The surface this nanobody covers is a stretch of strand and the helices and loops around it, a mix of nonpolar side chains, histidines and acidic groups. It belongs to a bacterial polymerase beta nucleotidyltransferase domain-containing protein. Every complex here is a computed model, so all outcomes are predictions rather than measurements.

Target sequence: MDFGLKEFDLSYIIKKVSEFNEIEKAVIFGSRAKGNYKAGSDIDIAIMGDKVNFDVMSKLHSLLEDRGPLPYLFDIIDYTHLNHDELKAHIDRVGKVIYEKTVSNEKE

Starting nanobody: EVQLVESGGGLVQPGGSLRLSCAASGFTRRIFLMAWFRQAPGKEREFVAESIRGFDARYGASVVGRFTMSRDDSKNTVYLQMNSLRAEDTAVYYCAAVTRFYSPNGPYYWGQGTLVTVSS

Computed backbone of the complex, before any changes:
């Protein structure tokens, strides 16, 4: 799965997401998951986890867009805590999992 | 500079209609979500409507069926059509926008508000 991204760029995203214990799963959705992206398309990411909060969201966004080496804009969704059933159903249907924390996840 | 400017508020009789507008300017990236909230004197701010790009608008229970949210992409403007207005719809109506990330508590950019008064 490449979402129109270089292998290095996707690996960077996955690594940064994995640095947060609060994040149990991350999913790319939107045009990059559907395959109808343009070169300048945003990267839409849904993150899941009961402990995900405003601080996690803000820090992750900053690591991906502001402080990182990547040339993309990111829109990040707190899937677990949002009350928007239609958006959640859309993400469930078209989203592609890029990261899932395991019970023996000590590799970081 | 980022701005959200509401307009279209005013005095209207019960049963009447108003259309509110919110023009967004100065945003250097896509706006993920646009929303309407309202606040009556002495009460907490209440969710009215939201529109996420690519999805049907979602409405608060007190306004569903009477209010309709729409957008004009050519003007970077969203609208709130308010029909069958009641006295309890009297409030300052605020436009809000979300970029970067979306969580239950924001972050929202806020407009200054436009007053709607429903009165005989």
């Amino acid at each position: 799965m490449d979402f129109g991204l270089k292998e290095f760029d996707l690996s960077y995203i996955i690594k940064k997401v994995s640095e947060f214990n609060e994040i149990e799963k991350a999913v790319i959705f939107g045009s990059r998951a559907k395959g109808n992206y343009k070169a300048g398309s945003d990267i839409d990411i849904a993150i899941m986890g009961d402990k995900v909060n405003f601080d996690v969201m803000s820090k992750l966004h900053s690591l991906l867009e502001d402080r990182g080496p990547l040339p993309y804009l990111f829109d990040i969704i707190d899937y677990t805590h949002l009350n928007h059933d239609e958006l959640k159903a859309h993400i469930d249907r078209v989203g592609k999992v890029i990261y899932e924390k395991t019970v023996s996840n000590e590799k970081e | 500079e980022v701005q959200l400017v509401e307009s279209g508020g005013g005095l209207v009789q019960p049963g009447g209609s108003l259309r509110l507008s919110c023009a967004a300017s100065g945003f250097t990236r896509r706006i993920f979500l646009m929303a309407w909230f309202r606040q009556a004197p002495g009460k907490e701010r209440e969710f009215v409507a939201e529109s996420i790009r690519g999805f049907d608008a979602r409405y608060g229970a007190s306004v569903v069926g009477r209010f309709t949210m729409s957008r004009d992409d050519s003007k970077n403007t969203v609208y709130l059509q308010m029909n069958s207005l009641r006295a309890e719809d009297t409030a300052v109506y605020y436009c809000a926008a979300v970029t970067r990330f979306y969580s239950p508590n924001g972050p929202y950019y806020w407009g200054q508000g436009t007053l709607v008064t429903v009165s005989s």

Numbering runs sequentially along each chain, with no antibody scheme. Mutations are always in the binder, and each variant is compared with the working design, the best so far.

At the start, the binder's CDR3 lies along target residues I76 to D78, its CDR2 meets the target from H84 to H90, and its CDR1 reaches the target's E65, D75 and I77.

Q: What follows from F to E at position 55 in CDR2, with G to S at position 106 in CDR3?

A: The variant ranks far worse, with no reliable modelled pose. Binder F55 rests against the target's E86, L87 and H90, so glutamate probably both removes nonpolar contact and repels E86. The mutation at 106 may also contribute.

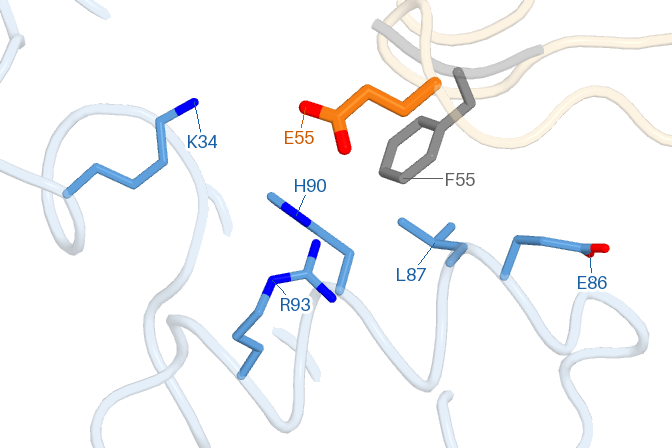
F to E at position 55 near target E86, L87 and H90, with the old side chain gray, the new one orange and target residues blue. Each close-up shows one of several predicted models, with close polar atoms joined by dashes; only those that persist from model to model count as bonds in the text.

Q: How does CDR3 take Y to F at position 102, S to R at 103 and G to S at 106?

A: It comes out far behind in the prediction, and its placement is uncertain. The original Y102 pairs its backbone with target I76 and D78 and leans on L82. Phenylalanine could keep those contacts, so crowding from the larger residues at 103 and 106 is one possible cause.

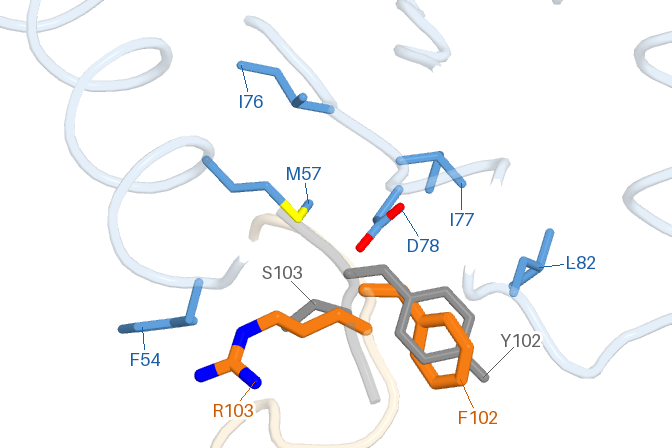
Y to F at position 102 and S to R at 103, with target F54, I76, D78 and L82.

Q: What about F to Y at position 32 in CDR1, with E to Y at 50 and F to V at 55 in CDR2?

A: These are expected to hurt badly, and no convincing complex emerges. They put at risk F32's contact with target I77, E50's hydrogen bond to target H84 and F55's packing, with no way to apportion blame.

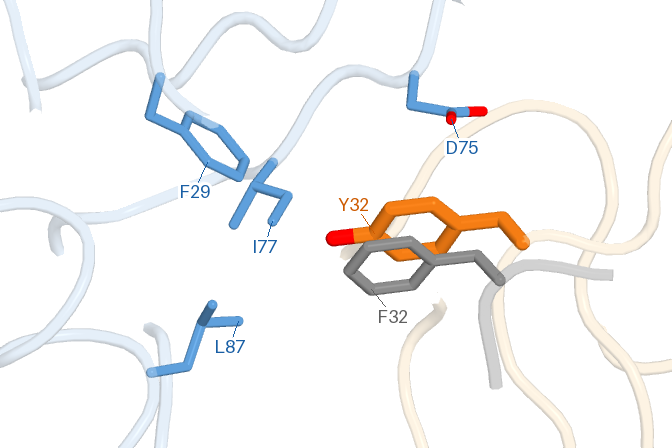
F to Y at position 32, with target F29, D75 and I77.

Q: What does R to D at position 100 do in CDR3?

A: It ranks worse, and the model cannot place it with confidence. Arginine lies against target H61 while its backbone bonds to I76. Aspartate is shorter and negative, likely a poor match for this acidic region.

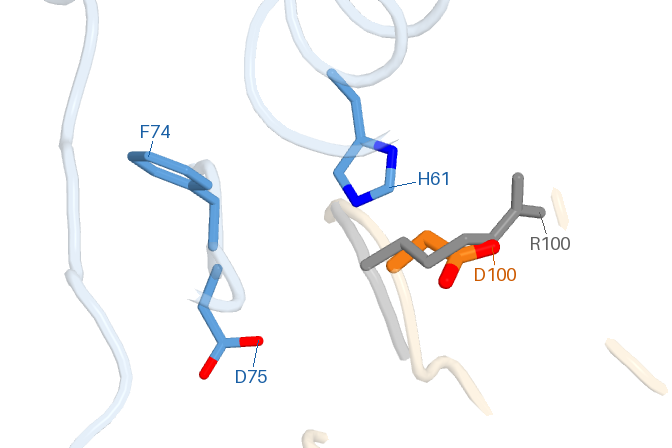
R to D at position 100, with target H61, F74 and D75.

Q: Suppose we combine E to A at position 50, F to Y at 55 and F to M at 101?

A: The prediction puts this far behind, without a dependable pose. Binder F101 nestles among target F54, M57, S58, H61 and I76, which flexible methionine may fill less well. Alanine also cannot make E50's hydrogen bond, and position 55 gains a hydroxyl, so the cause stays open.

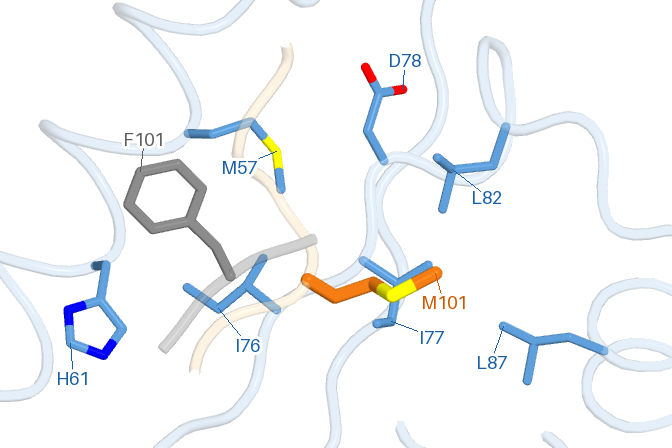
F to M at position 101, overlaid on the earlier pose, with target M57, H61 and I76.

Q: How do F to H at position 32, D to L at 56 and R to Y at 58 fare?

A: They rank far worse, leaving the binding mode unresolved. Leucine removes the clash of charges between binder D56 and target E86, but any benefit may be outweighed by a more polar ring at 32 or the loss of arginine near target N83 and H84.

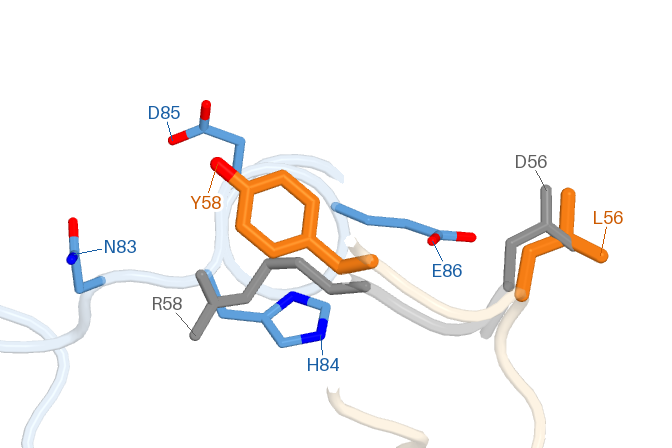
R to Y at position 58 and D to L at 56, with target N83, H84 and E86.

Q: And Y to L at position 102, P to S at 104 and P to Y at 107?

A: This CDR3 is expected to hurt greatly, and yields no trustworthy pose. The original residues touch target L82, H81 and F54, respectively. Prolines also restrain a backbone, so replacing both may loosen the loop.

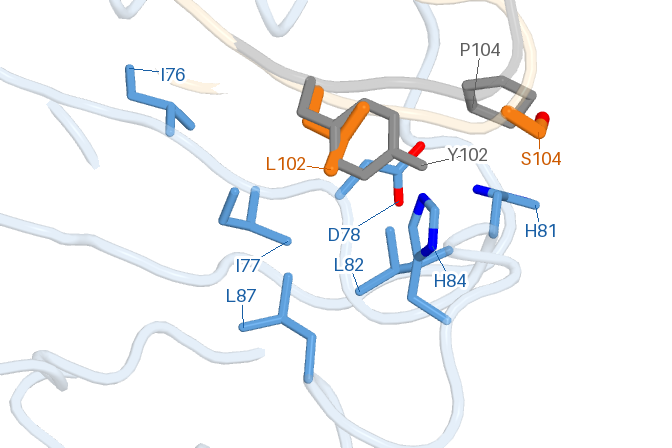
Y to L at position 102 and P to S at 104, with target D78, H81 and L82.

Q: What if the only mutation is P to L at position 107?

A: The variant comes out behind in the prediction. Leucine still touches target F54, and binder S103 gains a hydrogen bond to target D78, so the contacts do not explain the drop. Proline's rigidity may matter.

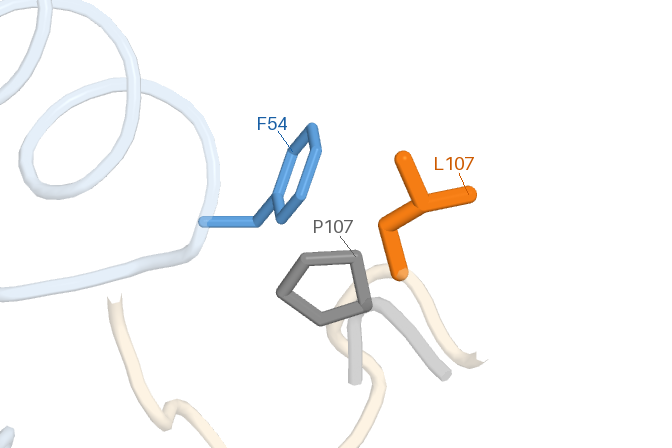
P to L at position 107, with target F54.

Q: Where do R to D at position 58, R to I at 100 and Y to R at 102 lead?

A: To a far worse rank and no settled pose. The side chains lying against target H61 and L82 both change, while a new acid arrives near the loop leading to target E86. Any of these could be responsible.

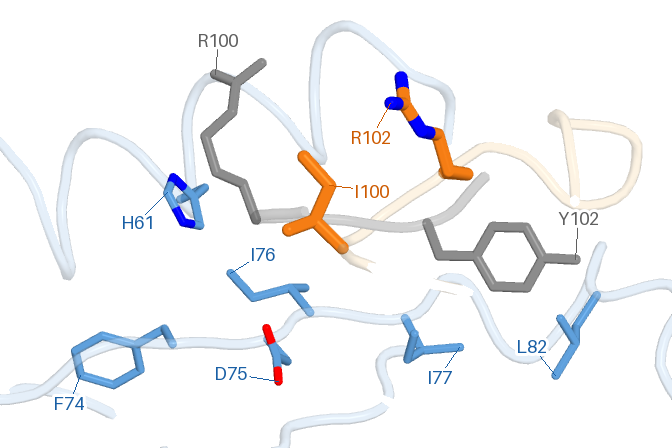
Y to R at position 102 and R to I at 100, with target H61, I76 and L82.

Q: What is the effect of I to F at position 52 in CDR2?

A: It ranks better and becomes the working design. Isoleucine reaches only target H84, whereas phenylalanine also meets L82 and L87. The larger ring appears to cover nonpolar surface that was going unused.

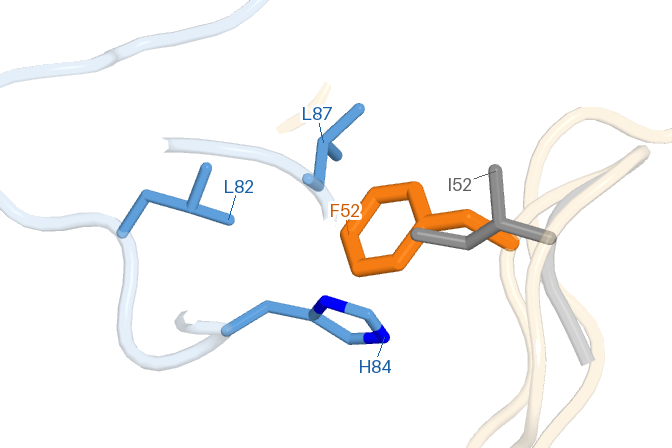
I to F at position 52, with target L82, H84 and L87.

Q: How about F to L at position 32, F to I at 101 and P to G at 104?

A: The variant falls far behind in the prediction, with no credible placement. Smaller side chains may leave gaps at target I77 and between F54 and H61, while glycine gives up proline's contact with target D78 and H81.

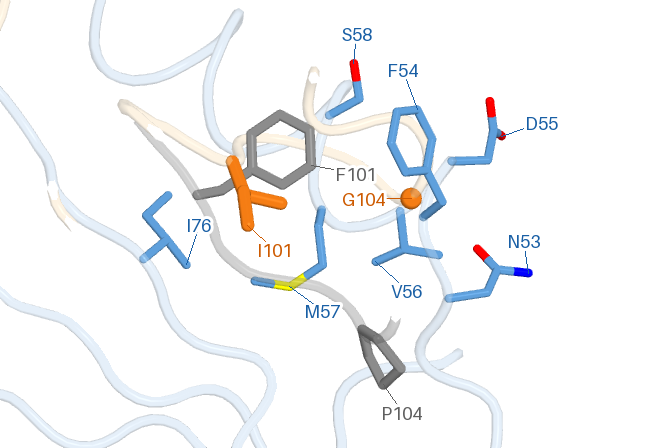
F to I at position 101 and P to G at 104, overlaid on the earlier pose, with target F54, M57 and I76.

Q: What comes of R to E at position 29 in CDR1?

A: It is expected to hurt severely. Arginine forms salt bridges with target E65 and D75 and a hydrogen bond to the F74 backbone. Glutamate holds no lasting contact, presumably because those acids repel it, and binder R100 loses its backbone pairing with target I76.

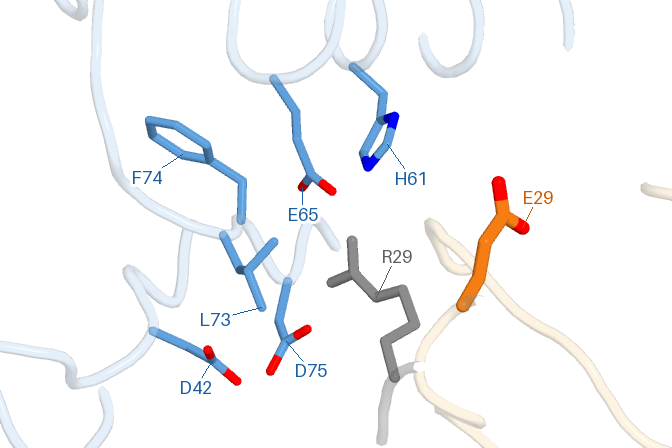
R to E at position 29, with target E65, F74 and D75.

Q: What do D to S at position 56 and R to K at 58 bring?

A: The pair comes out ahead in the prediction and is carried forward. Serine replaces a repulsion with hydrogen bonding to target E86. Lysine keeps arginine's bond to the target N83 backbone and also reaches that side chain, though packing on H84 goes. Both plausibly contribute.

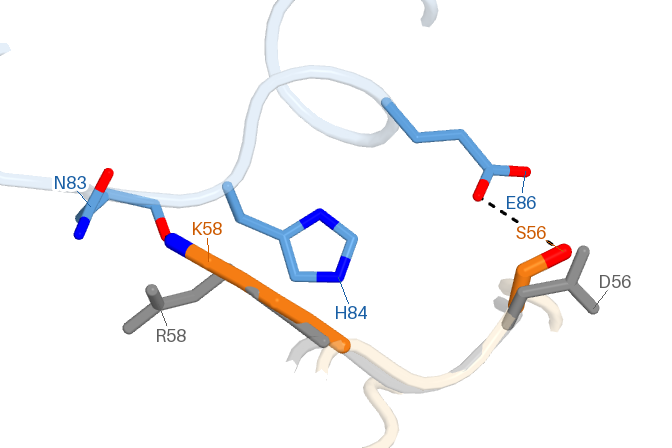
R to K at position 58 and D to S at 56, with target N83, H84 and E86.

Q: How does the design respond to S to T at position 56 and F to N at 101?

A: It ranks worse. Threonine preserves the bonds to target E86. Asparagine still touches target F54 and H61 and pairs its backbone with I76, but no longer packs against M57, S58 or I76. That lost packing is the likelier cause, although neighbouring contacts shift too.

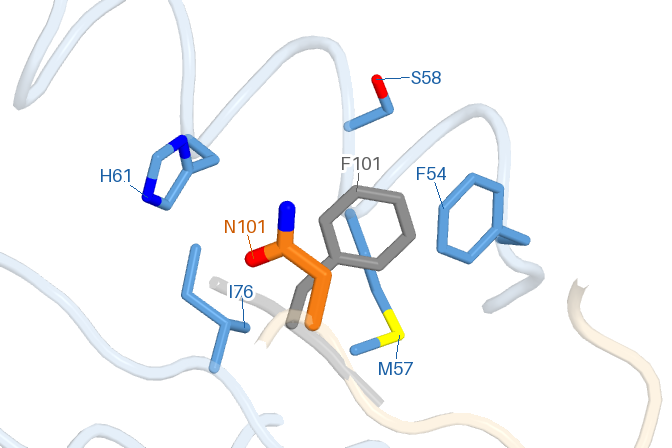
F to N at position 101, with target F54, M57, S58, H61 and I76.

Q: What happens with R to K at position 100 and Y to R at 102?

A: The prediction leaves this well behind, by a large margin. Backbone pairing survives, but lysine lacks the salt bridge to target E65 that R100 makes in the working design, and R102 misses target I77, which tyrosine now touches. Binder F52 also slips off target L82 and H84.

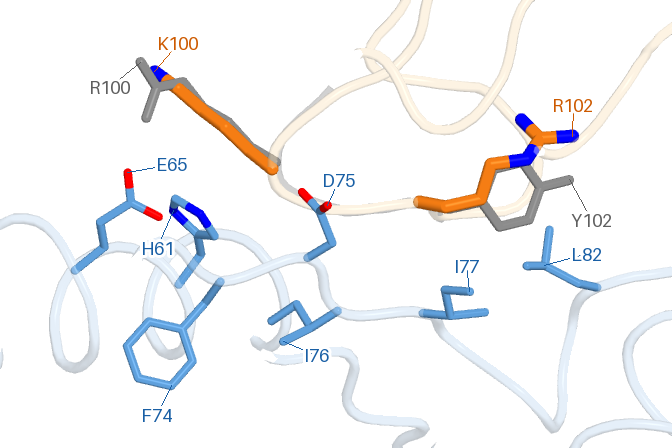
Y to R at position 102 and R to K at 100, with target H61, E65, I77 and L82.

Q: And Y to R at position 102 by itself?

A: It ranks far worse, so this mutation suffices for a large drop. Backbone bonds persist, yet contact with target I77 disappears, binder F52 leaves target L82 and binder R100 loses target E65. The ring seems to suit this nonpolar spot and support its neighbours better than a charged chain.

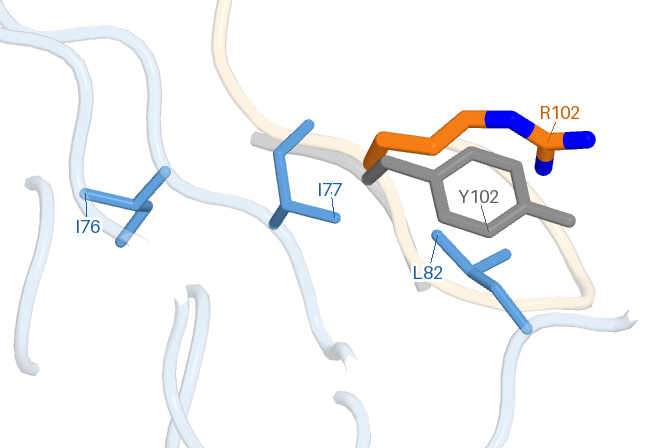
Y to R at position 102, with target I76, I77 and L82.

Q: What results from F to R at position 32, V to I at 98 and S to T at 103?

A: Together they are expected to help, and they join the working design. Phenylalanine at 32 by now only rests against target D75. Arginine forms salt bridges with D44 and D75 and lies along target F29 and I77. Threonine adds target M57 to serine's contact with F54, while position 98 stays off the interface.

The variant wins despite binder R29 losing target D75 and binder S56 losing target E86. The new charge pairing is an appealing explanation, but is not tested alone.

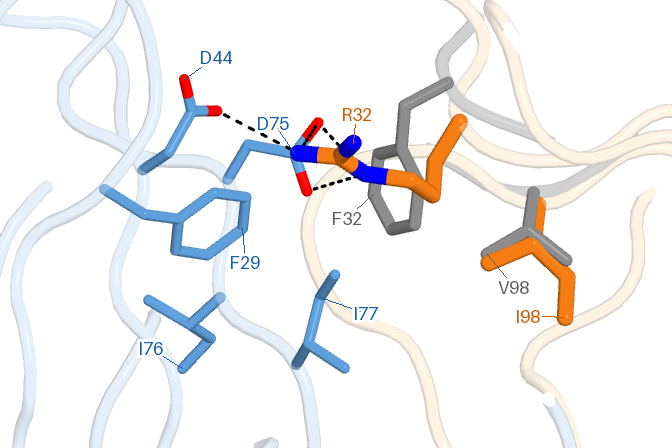
F to R at position 32 and V to I at 98, with target F29, D44, D75 and I77.

Q: In this setting, what of F to E at position 55 with G to N at 106?

A: The variant ranks far worse and finds no reliable pose. As before, an acid replaces the ring against target E86, L87 and H90, and now H84 too. Position 106, which only grazes target F54, again changes alongside it, so neither is isolated.

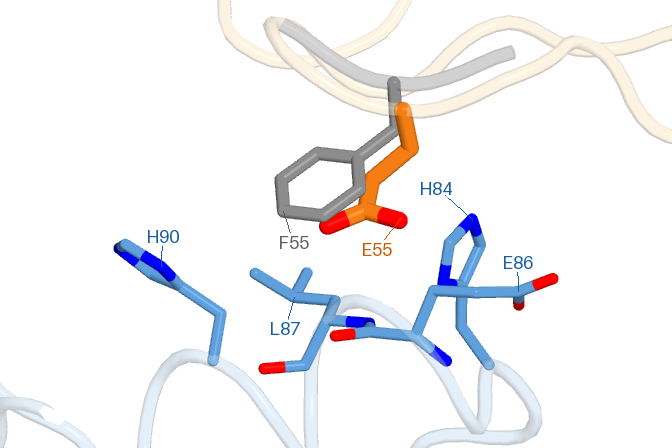
F to E at position 55, overlaid on the earlier pose, with target H84, E86, L87 and H90.

Q: How do F to G at position 55 and R to Q at 100 compare with the working design?

A: They come out far behind in the prediction. Glycine loses all of the ring's packing. Glutamine still touches target H61 but gives up the backbone bond to I76 and arginine's salt bridge, by now with D66. A new bond from binder S56 to target H84 evidently does not compensate.

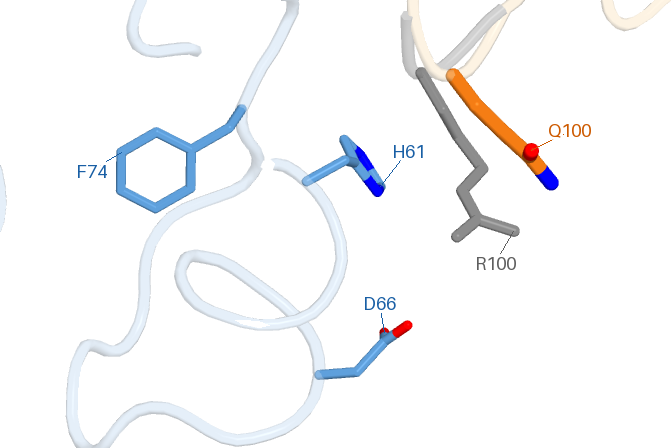
R to Q at position 100, with target H61, D66 and F74.

The best design overall carries R32, F52, S56, K58, I98 and T103. It ranks far better than the start, with a confidently predicted interface.

Final nanobody: EVQLVESGGGLVQPGGSLRLSCAASGFTRRIRLMAWFRQAPGKEREFVAESFRGFSAKYGASVVGRFTMSRDDSKNTVYLQMNSLRAEDTAVYYCAAITRFYTPNGPYYWGQGTLVTVSS

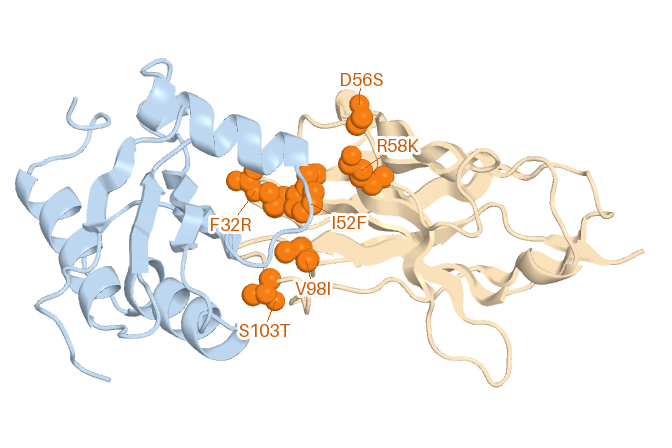
The final complex, with the target pale blue, the binder pale orange and side chains that differ from the start as orange spheres.

For this target, the predictions favor positive charge facing the acids. Binder R29 pairs with target E65, R30 with D42, D44 and D75, R32 with D44 and D75, K58 with E86, and R100 with D66.

They also favor aromatic rings on the nonpolar patches: binder F52 and F55 around target H84 and L87, F101 among target F54, M57 and H61, and Y102 over target I77 and L82. The backbone at binder positions 100 and 102 pairs with the target strand, and the preferred design keeps proline at 107 and a small, neutral residue at 56.

The clearest things to avoid are acids at binder positions 29 and 100, arginine at 102 and leucine at 107. Replacing F55 or F101 also looks risky, though that evidence comes only from combined mutations.